Q: The target is a zinc finger CDGSH-type domain protein from Planctomycetia: MNSQVDLLQTQPQMNEVIIRTRENGPLVITGPVTIIDHQYSRFDLPPGKNIALCRCGASQNKPFCDGAHRQCGFIATELATGHNSPDASH

The starting antibody Fv, with heavy (HC) and light (LC) chains each numbered sequentially, is: VH: EVQLVESGGGLVQPKGSLKLSCATSGFTFSKYTMHWVRQAPGKDLEWVARIRNKKYGSATYYAASVKDRITISRDDSQSMLYLEMNSLRSEDTAMYYCVREQLPYTLGGMEFWGQGTTLTVSS VL: EIQMTQTTSSLSASLGDRVTISCRASQDVDYFLNWYQQQPDGAVKLLIYYADLLDSGVPSRFSGSGSGTDYSLTITNLEQEDIATYFCQQDYSGPSTFGGGTKLEIK

Structure prediction before any mutation:
């Protein structure tokens, strides 16, 4: 077993942006991203931070999540396996 | 460089008063929700008070244990956070931390902490 | 208010080890769970927020996991600088509350 070699060989090779859904919660962006508003101005994002976007529509700080999903009863439990299933397109 | 520097701690007698200060630099102070958190010797961290940023009217919120004896305030023009403490008790003896909350682009968390200032209430 | 419990008050481990620190909330906190490192001199630093999001500049050997009432902080490849006390904190509801801390020592 060569776990130290595996760790060294898994170094990031490019600036990948990952967007992860949180169960019943926001979309979380990891990696470098630019977010612009509908008038094409950039949001000043804190460098090196994960960014949480509102998914439930109830945030008072849109487009960013402020935790409002926990109070509005937002439910979103969809998994990629469900969407990738041959039966997902009813 | 973000800096939070607390001052104003010291030794006070019971029922006395004290005002703690936190001088901030390296960021736009008015954009941030700020906190005071304390830690009595050998004890847990205890949240004390919060003051929202200017966008939310600088609204304040207090722990029940300190309600009516403590006032949090801010001066955005001088980038200063304050904690005024009255009717001091021995249980107020603690290290007091000035704390900056993450911007609402993320989901909370107290991302920067000062070094703390020690308040000792003599018994 | 929500009670946060860290049942292990101290741990000893060797350099290079992997350790896991547990935190239990008295009710579901829905991932609103943060982890802090307090150095022996009293300096405090945010490590993990929203259960598993690494704060900027925190080494990737730190990770968070859990859901509901049960959360964990895992540290791999322990280094000398990891001598500290680790606190969990909920900011889900009511006044924010902290766990009692877990003191990590390296032998």
């Amino acid at each position: 077993m060569n776990s130290q070699v595996d760790l060294l060989q898994t170094q990031p090779q490019m600036n990948e942006v990952i967007i992860r859904t949180r169960e019943n919660g926001p979309l979380v962006i990891t990696g470098p991203v630019t977010i612009i508003d509908h008038q094409y101005s950039r949001f000043d994002l804190p460098p090196g931070k994960n960014i949480a976007l509102c998914r439930c529509g109830a945030s008072q700080n849109k487009p960013f999540c402020d935790g409002a999903h926990r109070q509005c009863g937002f439910i979103a439990t969809e998994l990629a396996t469900g969407h990738n299933s041959p039966d997902a397109s009813h | 460089e973000v800096q939070l520097v607390e001052s104003g701690g010291g030794l006070v007698q019971p029922k006395g008063s004290l005002k703690l200060s936190c001088a901030t630099s390296g960021f736009t102070f008015s954009k941030y929700t700020m906190h005071w958190v304390r830690q009595a010797p050998g004890k847990d961290l205890e949240w004390v008070a919060r003051i929202r940023n200017k966008k939310y009217g600088s609204a304040t919120y207090y722990a029940a244990s300190v309600k009516d004896r403590i006032t949090i305030s801010r001066d955005d023009s001088q980038s200063m956070l304050y904690l005024e403490m009255n009717s001091l008790r021995s249980e107020d003896t603690a290290m007091y931390y000035c704390v900056r909350e993450q911007l609402p682009y993320t989901l909370g968390g107290m991302e920067f902490w000062g070094q703390g200032t020690t308040l000792t209430v003599s018994s | 208010e929500i009670q946060m419990t860290q049942t292990t008050s101290s741990l000893s481990a060797s350099l290079g080890d992997r350790v896991t620190i547990s935190c239990r909330a008295s009710q579901d906190v829905d991932y609103f769970l943060n982890w802090y490192q307090q150095q022996p001199d009293g300096a405090v630093k945010l490590l993990i927020y929203y259960a598993d999001l690494l704060d900027s500049g925190v080494p990737s050997r730190f990770s968070g996991s859990g859901s509901g009432t049960d959360y964990s902080l895992t540290i791999t490849n322990l280094e000398q600088e990891d001598i500290a006390t680790y606190f969990c904190q909920q900011d889900y509801s009511g006044p924010s509350t902290f766990g009692g801390g877990t003191k990590l020592e390296i032998k």

A: All structures and outcomes here are computed predictions, not measurements.

Q: HC Thr106 grazes the target's Lys49, Asn50 and Cys65, and HC Glu111 forms a salt bridge with that lysine. Weaker or stronger with HC Thr106Phe and Glu111Asp?

A: Predicted weaker, so both are dropped. No reliable pose emerges to explain why.

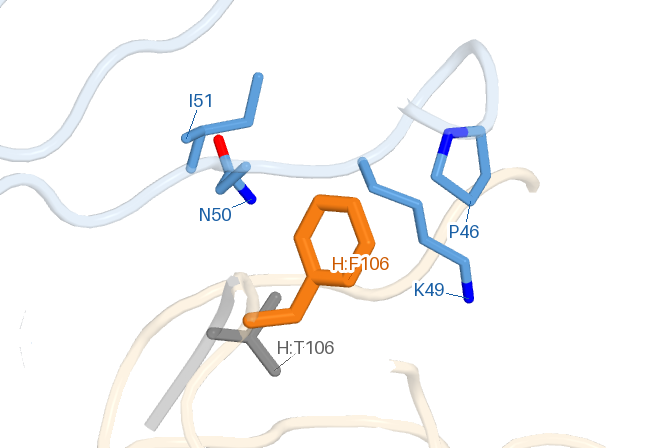
HC Thr106Phe near target Lys49 and Asn50, with the old side chain gray, the new orange and the target blue. Throughout, dashed lines are the polar contacts of just the one model drawn; a bond that most other predictions lack is treated as absent in the text.

Q: HC Leu103 has no steady contact, while HC Leu107 rests on target Ala52 and Cys65. Which way does binding move with HC Leu103Tyr, Thr106Phe and Leu107Ile?

A: Upward, in the prediction, making this the working design. HC Tyr103 meets target Asn61 and Asp66, HC Phe106 covers Val28 and Asn50 through Ala52, and HC Ile107 touches Cys65 and Asp66. The rings probably bury more surface, though no substitution earns sole credit.

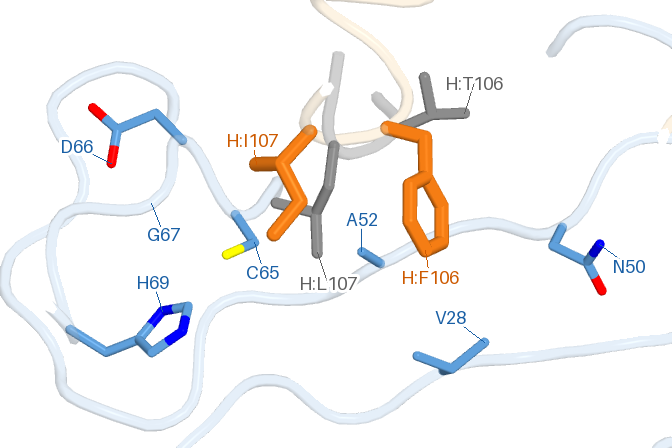
HC Leu107Ile and Thr106Phe among target Val28, Asn50, Ala52 and Cys65.

Q: LC Tyr31 hydrogen-bonds to target Glu23, and LC Asp52 pairs with target Arg20 and Arg22. Any benefit from LC Tyr31Ile and Asp52Asn?

A: None; they are a large predicted liability and are discarded. The pose is uncertain, but isoleucine lacks the hydroxyl and asparagine the charge that those contacts presumably need.

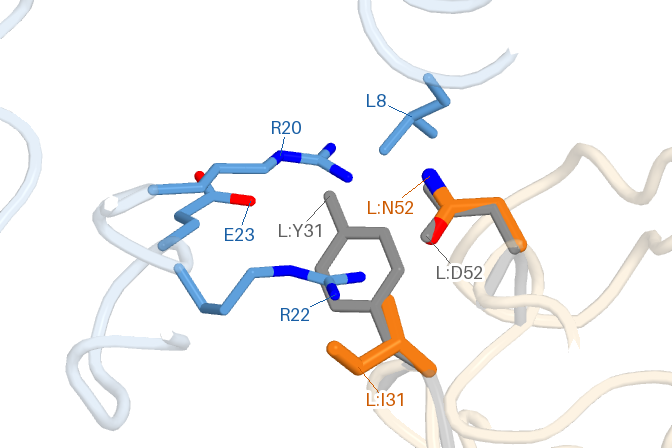
LC Tyr31Ile and Asp52Asn, overlaid on the earlier pose, near target Arg20, Arg22 and Glu23.

Q: LC Tyr49 hydrogen-bonds to target Asn50, and LC Tyr92 lies against target Arg70. LC Tyr49Asp, Asp52Met and Tyr92Glu: keep or toss?

A: Toss; predicted binding worsens sharply, with no dependable pose. Removing two rings and the charge facing the arginine pair could all contribute.

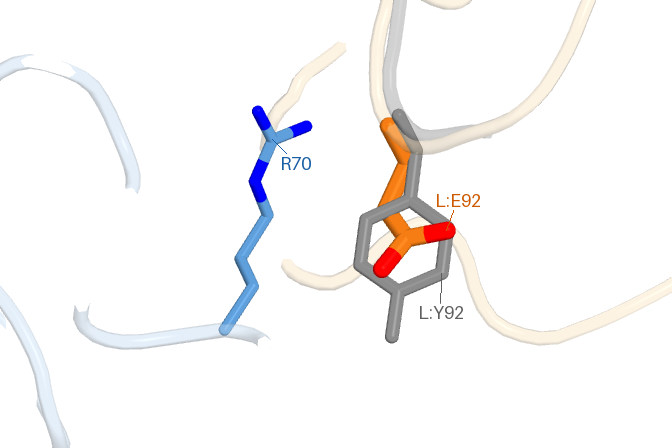
LC Tyr92Glu, overlaid on the earlier pose, beside target Arg70.

Q: LC Tyr50 sits against target Arg22 and Pro26, its backbone bonded to the arginine. Would LC Tyr50Asp bind weaker or stronger than the working design?

A: Much weaker, the prediction says, so tyrosine stays. The pose is unresolved, but a nearby arginine apparently does not make an acid a substitute for the ring's packing.

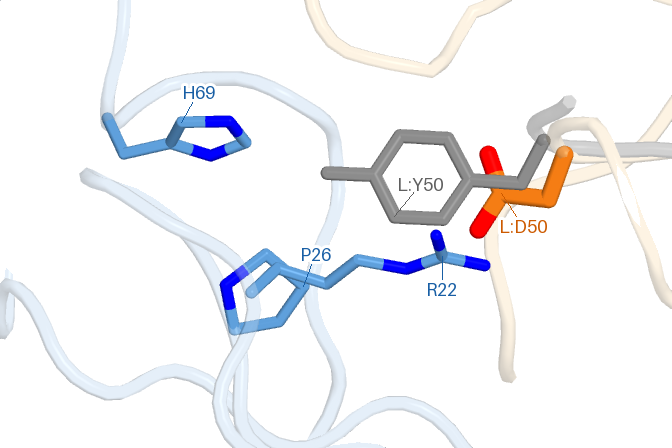
LC Tyr50Asp beside target Arg22, Pro26 and His69.

Q: The backbone of HC Pro104 hydrogen-bonds to target Asn61. Does HC Pro104His weaken or strengthen the association?

A: It weakens the modelled association and is set aside. No trustworthy pose results, but proline's rigidity may hold the loop in shape.

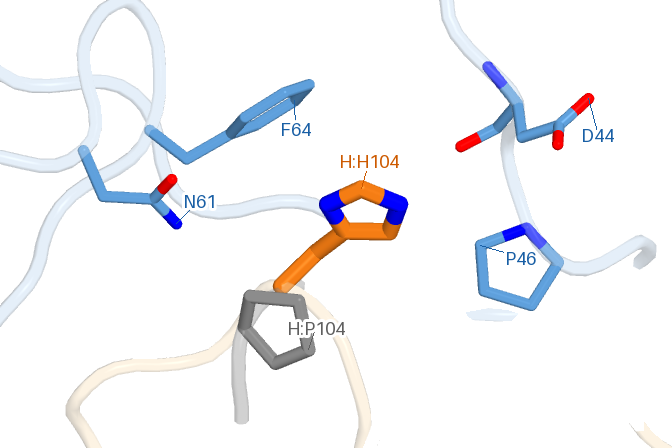
HC Pro104His near target Pro46, Asn61 and Phe64.

Q: LC Gly94 makes no lasting target contact. Weaker or stronger with LC Gly94Asn?

A: Predicted stronger, and it carries forward. The asparagine makes no lasting contact either. Elsewhere HC Ile107 gains target Ala52 while its loop neighbors lose some contacts, so the interface offers no clear explanation.

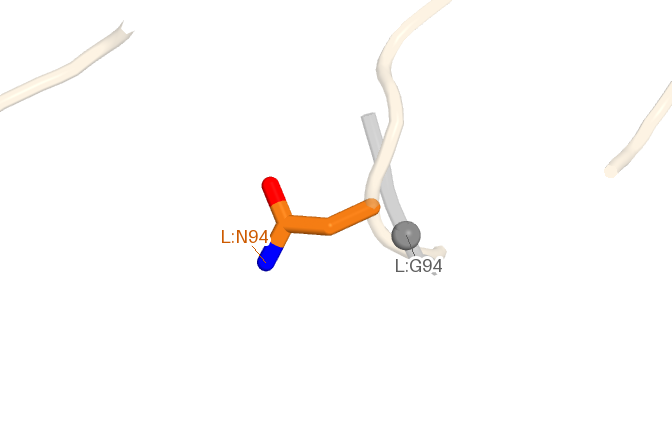
LC Gly94Asn, with no target residue close enough to draw.

Q: LC Ser56 touches target Lys49. Which direction does binding move with LC Ser56His?

A: Nowhere; the prediction stays about flat, and the working design keeps serine. Histidine touches the same lysine, seemingly adding nothing.

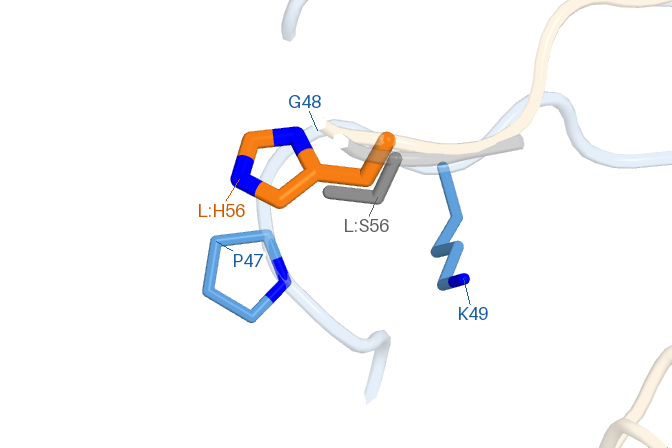
LC Ser56His beside target Pro47, Gly48 and Lys49.

Q: HC Glu111 still pairs with target Lys49, and LC Asp30 only brushes target Glu23, His69 and Arg70. Any benefit from HC Glu111Asp with LC Asp30Ser?

A: Yes, a predicted benefit, and both are kept. The shorter acid retains the salt bridge. LC Ser30 has no steady contact, but LC Tyr31 now leans on target Glu23 and LC Tyr50 bonds to target His69. Removing an acid near Glu23 may ease repulsion, though this step isolates neither substitution.

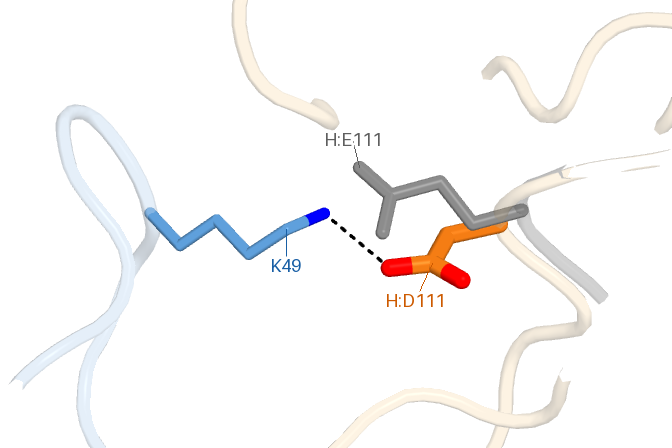
HC Glu111Asp beside target Lys49.

Q: HC Tyr56 lies against target Gln60 and Asp66, hydrogen-bonding to the latter. HC Tyr56Trp: keep or toss?

A: Toss; computed binding worsens. Tryptophan keeps Gln60 but loses Asp66, suggesting that tyrosine's hydroxyl matters more than ring size.

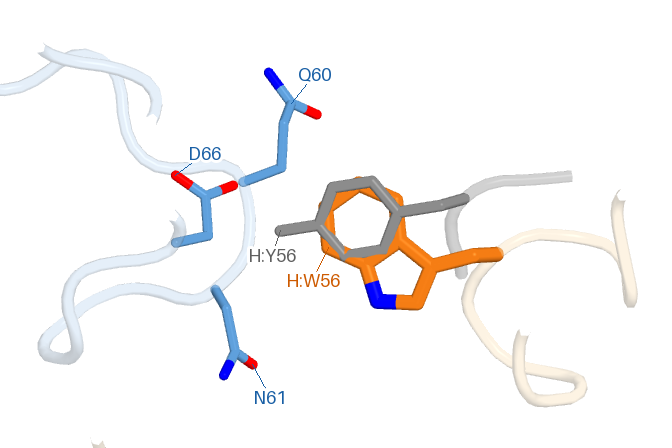
HC Tyr56Trp near target Gln60, Asn61 and Asp66.

Q: HC Phe106 now touches target Asp66 and shares a backbone hydrogen bond with Cys65, while LC Leu53 covers target Val28 and Asn50. Would HC Tyr56Asn and Phe106Lys with LC Leu53Ser bind weaker or stronger?

A: Far weaker is the expectation, so none stays. HC Asn56 loses contact, and LC Ser53 bonds to target Asn50 but leaves Val28. HC Lys106 keeps the old contacts yet brings positive charge near target Arg70. Lost packing and repulsion plausibly combine.

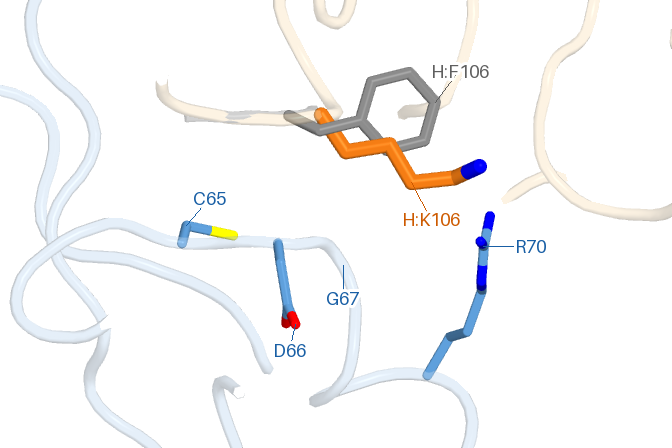
HC Phe106Lys near target Cys65, Asp66 and Arg70.

Q: HC Tyr105 bonds to the target's Asn50 backbone and packs against Asn50, Ile51, Ala52 and Phe64. Do HC Tyr105His and LC Leu53Tyr weaken or strengthen the association?

A: They weaken it in the model and are dropped. HC His105 shifts toward target Leu45 and Pro46, losing the hydrogen bond. LC Tyr53 adds target Arg22, but LC Leu54 loses its backbone bond to target Asn50. A looser hold around that asparagine may be the cost.

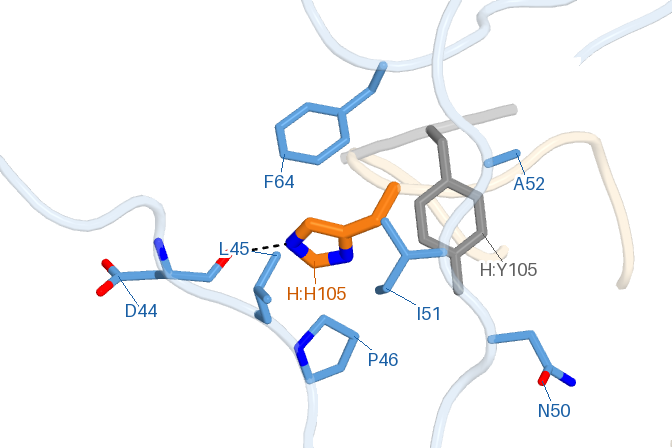
HC Tyr105His among target Leu45, Pro46, Asn50, Ile51 and Phe64.

Q: HC Lys55 hydrogen-bonds to target Gln60 and Asn61, and LC Ser56 now touches target Gly48. Weaker or stronger with HC Lys55Tyr plus LC Leu53Tyr and Ser56Gln?

A: Predicted weaker, leaving the working design unchanged. HC Tyr55 loses both bonds, while LC Gln56 still touches Gly48. LC Tyr53 bonds to target Arg20, but LC Leu54 again releases target Asn50. The losses probably outweigh the gain.

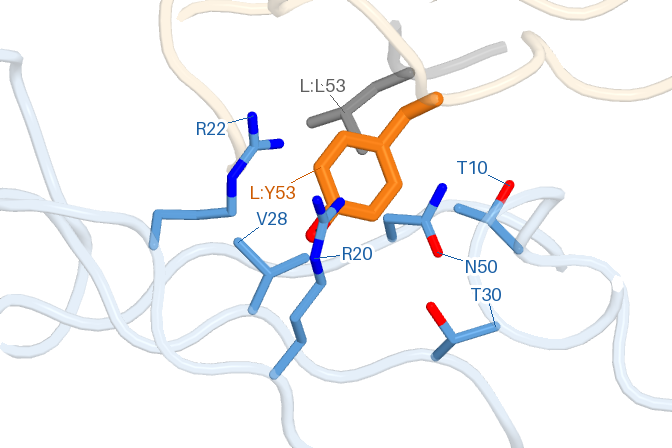
LC Leu53Tyr near target Arg20, Arg22, Val28 and Asn50.

Q: HC Ile107 rests on target Ala52 and Cys65. Which way does binding move with HC Ile107Leu and LC Ser56Val?

A: Upward, as computed, and both join the working design. The restored leucine meets target Pro26 and Ala52, and the valine spans target Gly48 and Lys49. Better nonpolar fit at either site could be responsible.

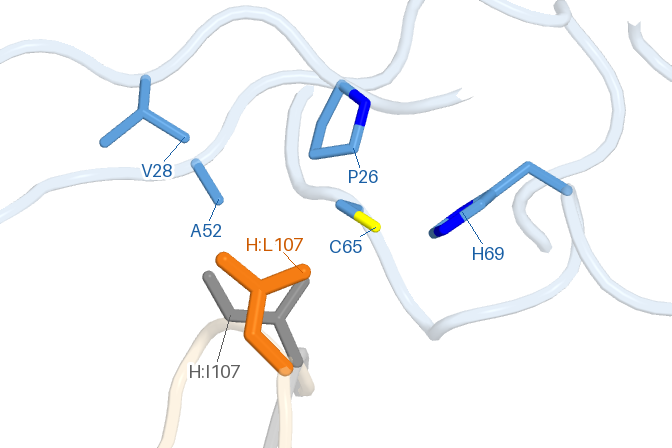
HC Ile107Leu near target Pro26, Ala52 and Cys65.

Q: HC Tyr103 now just skims the target. HC Pro104 sits against target Pro46 and Phe64, and LC Phe32 against target His69 and Arg70. Any benefit from HC Tyr103Leu and Pro104Leu with LC Phe32Trp?

A: None; predicted binding falls steeply, so all are rejected. LC Trp32 adds target Gly67, but HC Leu103 has no stable contact, HC Leu104 moves to target Asp66, and HC Tyr105 loses target Asn50 and Ile51. This again suggests that proline shapes the loop.

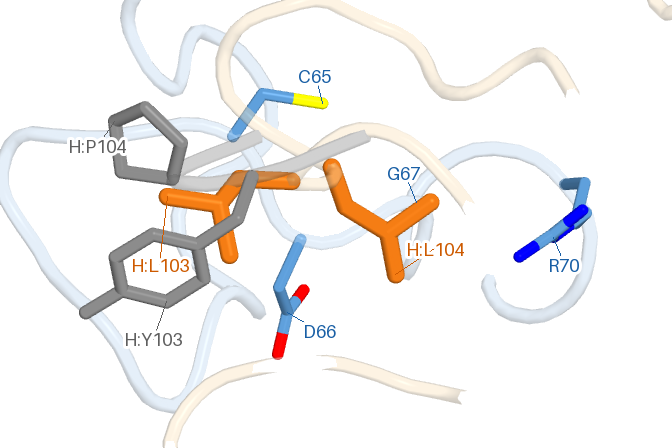
HC Pro104Leu and Tyr103Leu near target Cys65, Asp66 and Arg70, with the old binder overlaid on the new pose.

Q: LC Tyr31, Tyr49 and Tyr50 hydrogen-bond to target Glu23, Asn50 and His69, respectively. LC Tyr31Arg, Tyr49Ala and Tyr50Phe: keep or toss?

A: Toss; modelled binding worsens greatly. LC Arg31 gains a salt bridge to Glu23 but approaches the target's like-charged Arg22. LC Ala49 loses contact, and LC Phe50 keeps its packing without the His69 bond. Repulsion and lost hydrogen bonds likely share the blame.

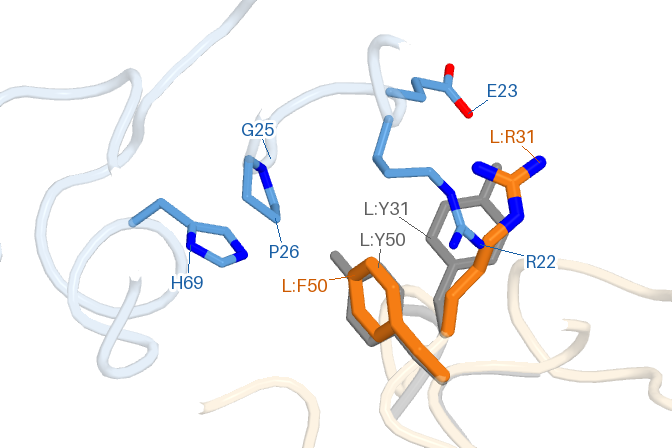
LC Tyr50Phe and Tyr31Arg near target Arg22, Glu23, Pro26 and His69.

Q: Which design is best overall?

A: The one with HC Leu103Tyr, Thr106Phe and Glu111Asp, plus LC Asp30Ser, Ser56Val and Gly94Asn. It has a confidently modelled interface and is predicted to bind far better than the start: VH: EVQLVESGGGLVQPKGSLKLSCATSGFTFSKYTMHWVRQAPGKDLEWVARIRNKKYGSATYYAASVKDRITISRDDSQSMLYLEMNSLRSEDTAMYYCVREQYPYFLGGMDFWGQGTTLTVSS VL: EIQMTQTTSSLSASLGDRVTISCRASQDVSYFLNWYQQQPDGAVKLLIYYADLLDVGVPSRFSGSGSGTDYSLTITNLEQEDIATYFCQQDYSNPSTFGGGTKLEIK

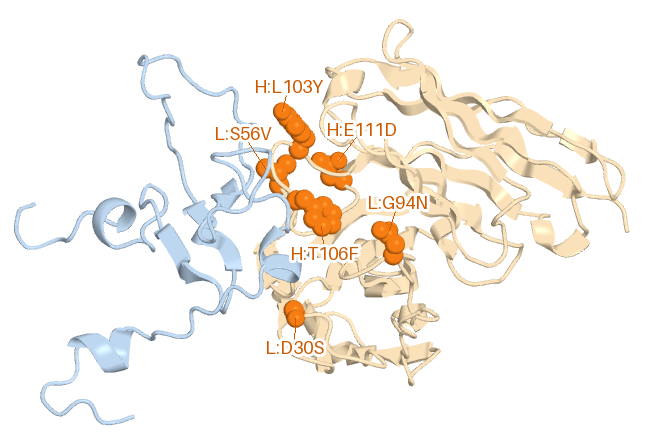
The final complex, with the target pale blue, the binder pale orange and side chains that differ from the start as orange spheres.

Q: What does this target want from a binder?

A: The predictions favor acids facing its basic residues: LC Asp52 for target Arg20 and Arg22, and HC Asp111 and LC Asp55 for target Lys49. They favor a heavy-chain loop with rigid Pro104, aromatic Tyr105 and Phe106, and aliphatic Leu107, along with modest nonpolar side chains at LC 53 and 56.

Single substitutions support tyrosines that both pack and hydrogen-bond at LC 50 and HC 56, and, for unclear reasons, asparagine at LC 94. Grouped ones suggest preserving HC Lys55 and LC Tyr31, Tyr49 and Tyr92. The predictions disfavor placing positive charge near target Arg22 or Arg70, trading packed rings for acids, and adding bulk that disturbs the hydrogen bonds around target Asn50.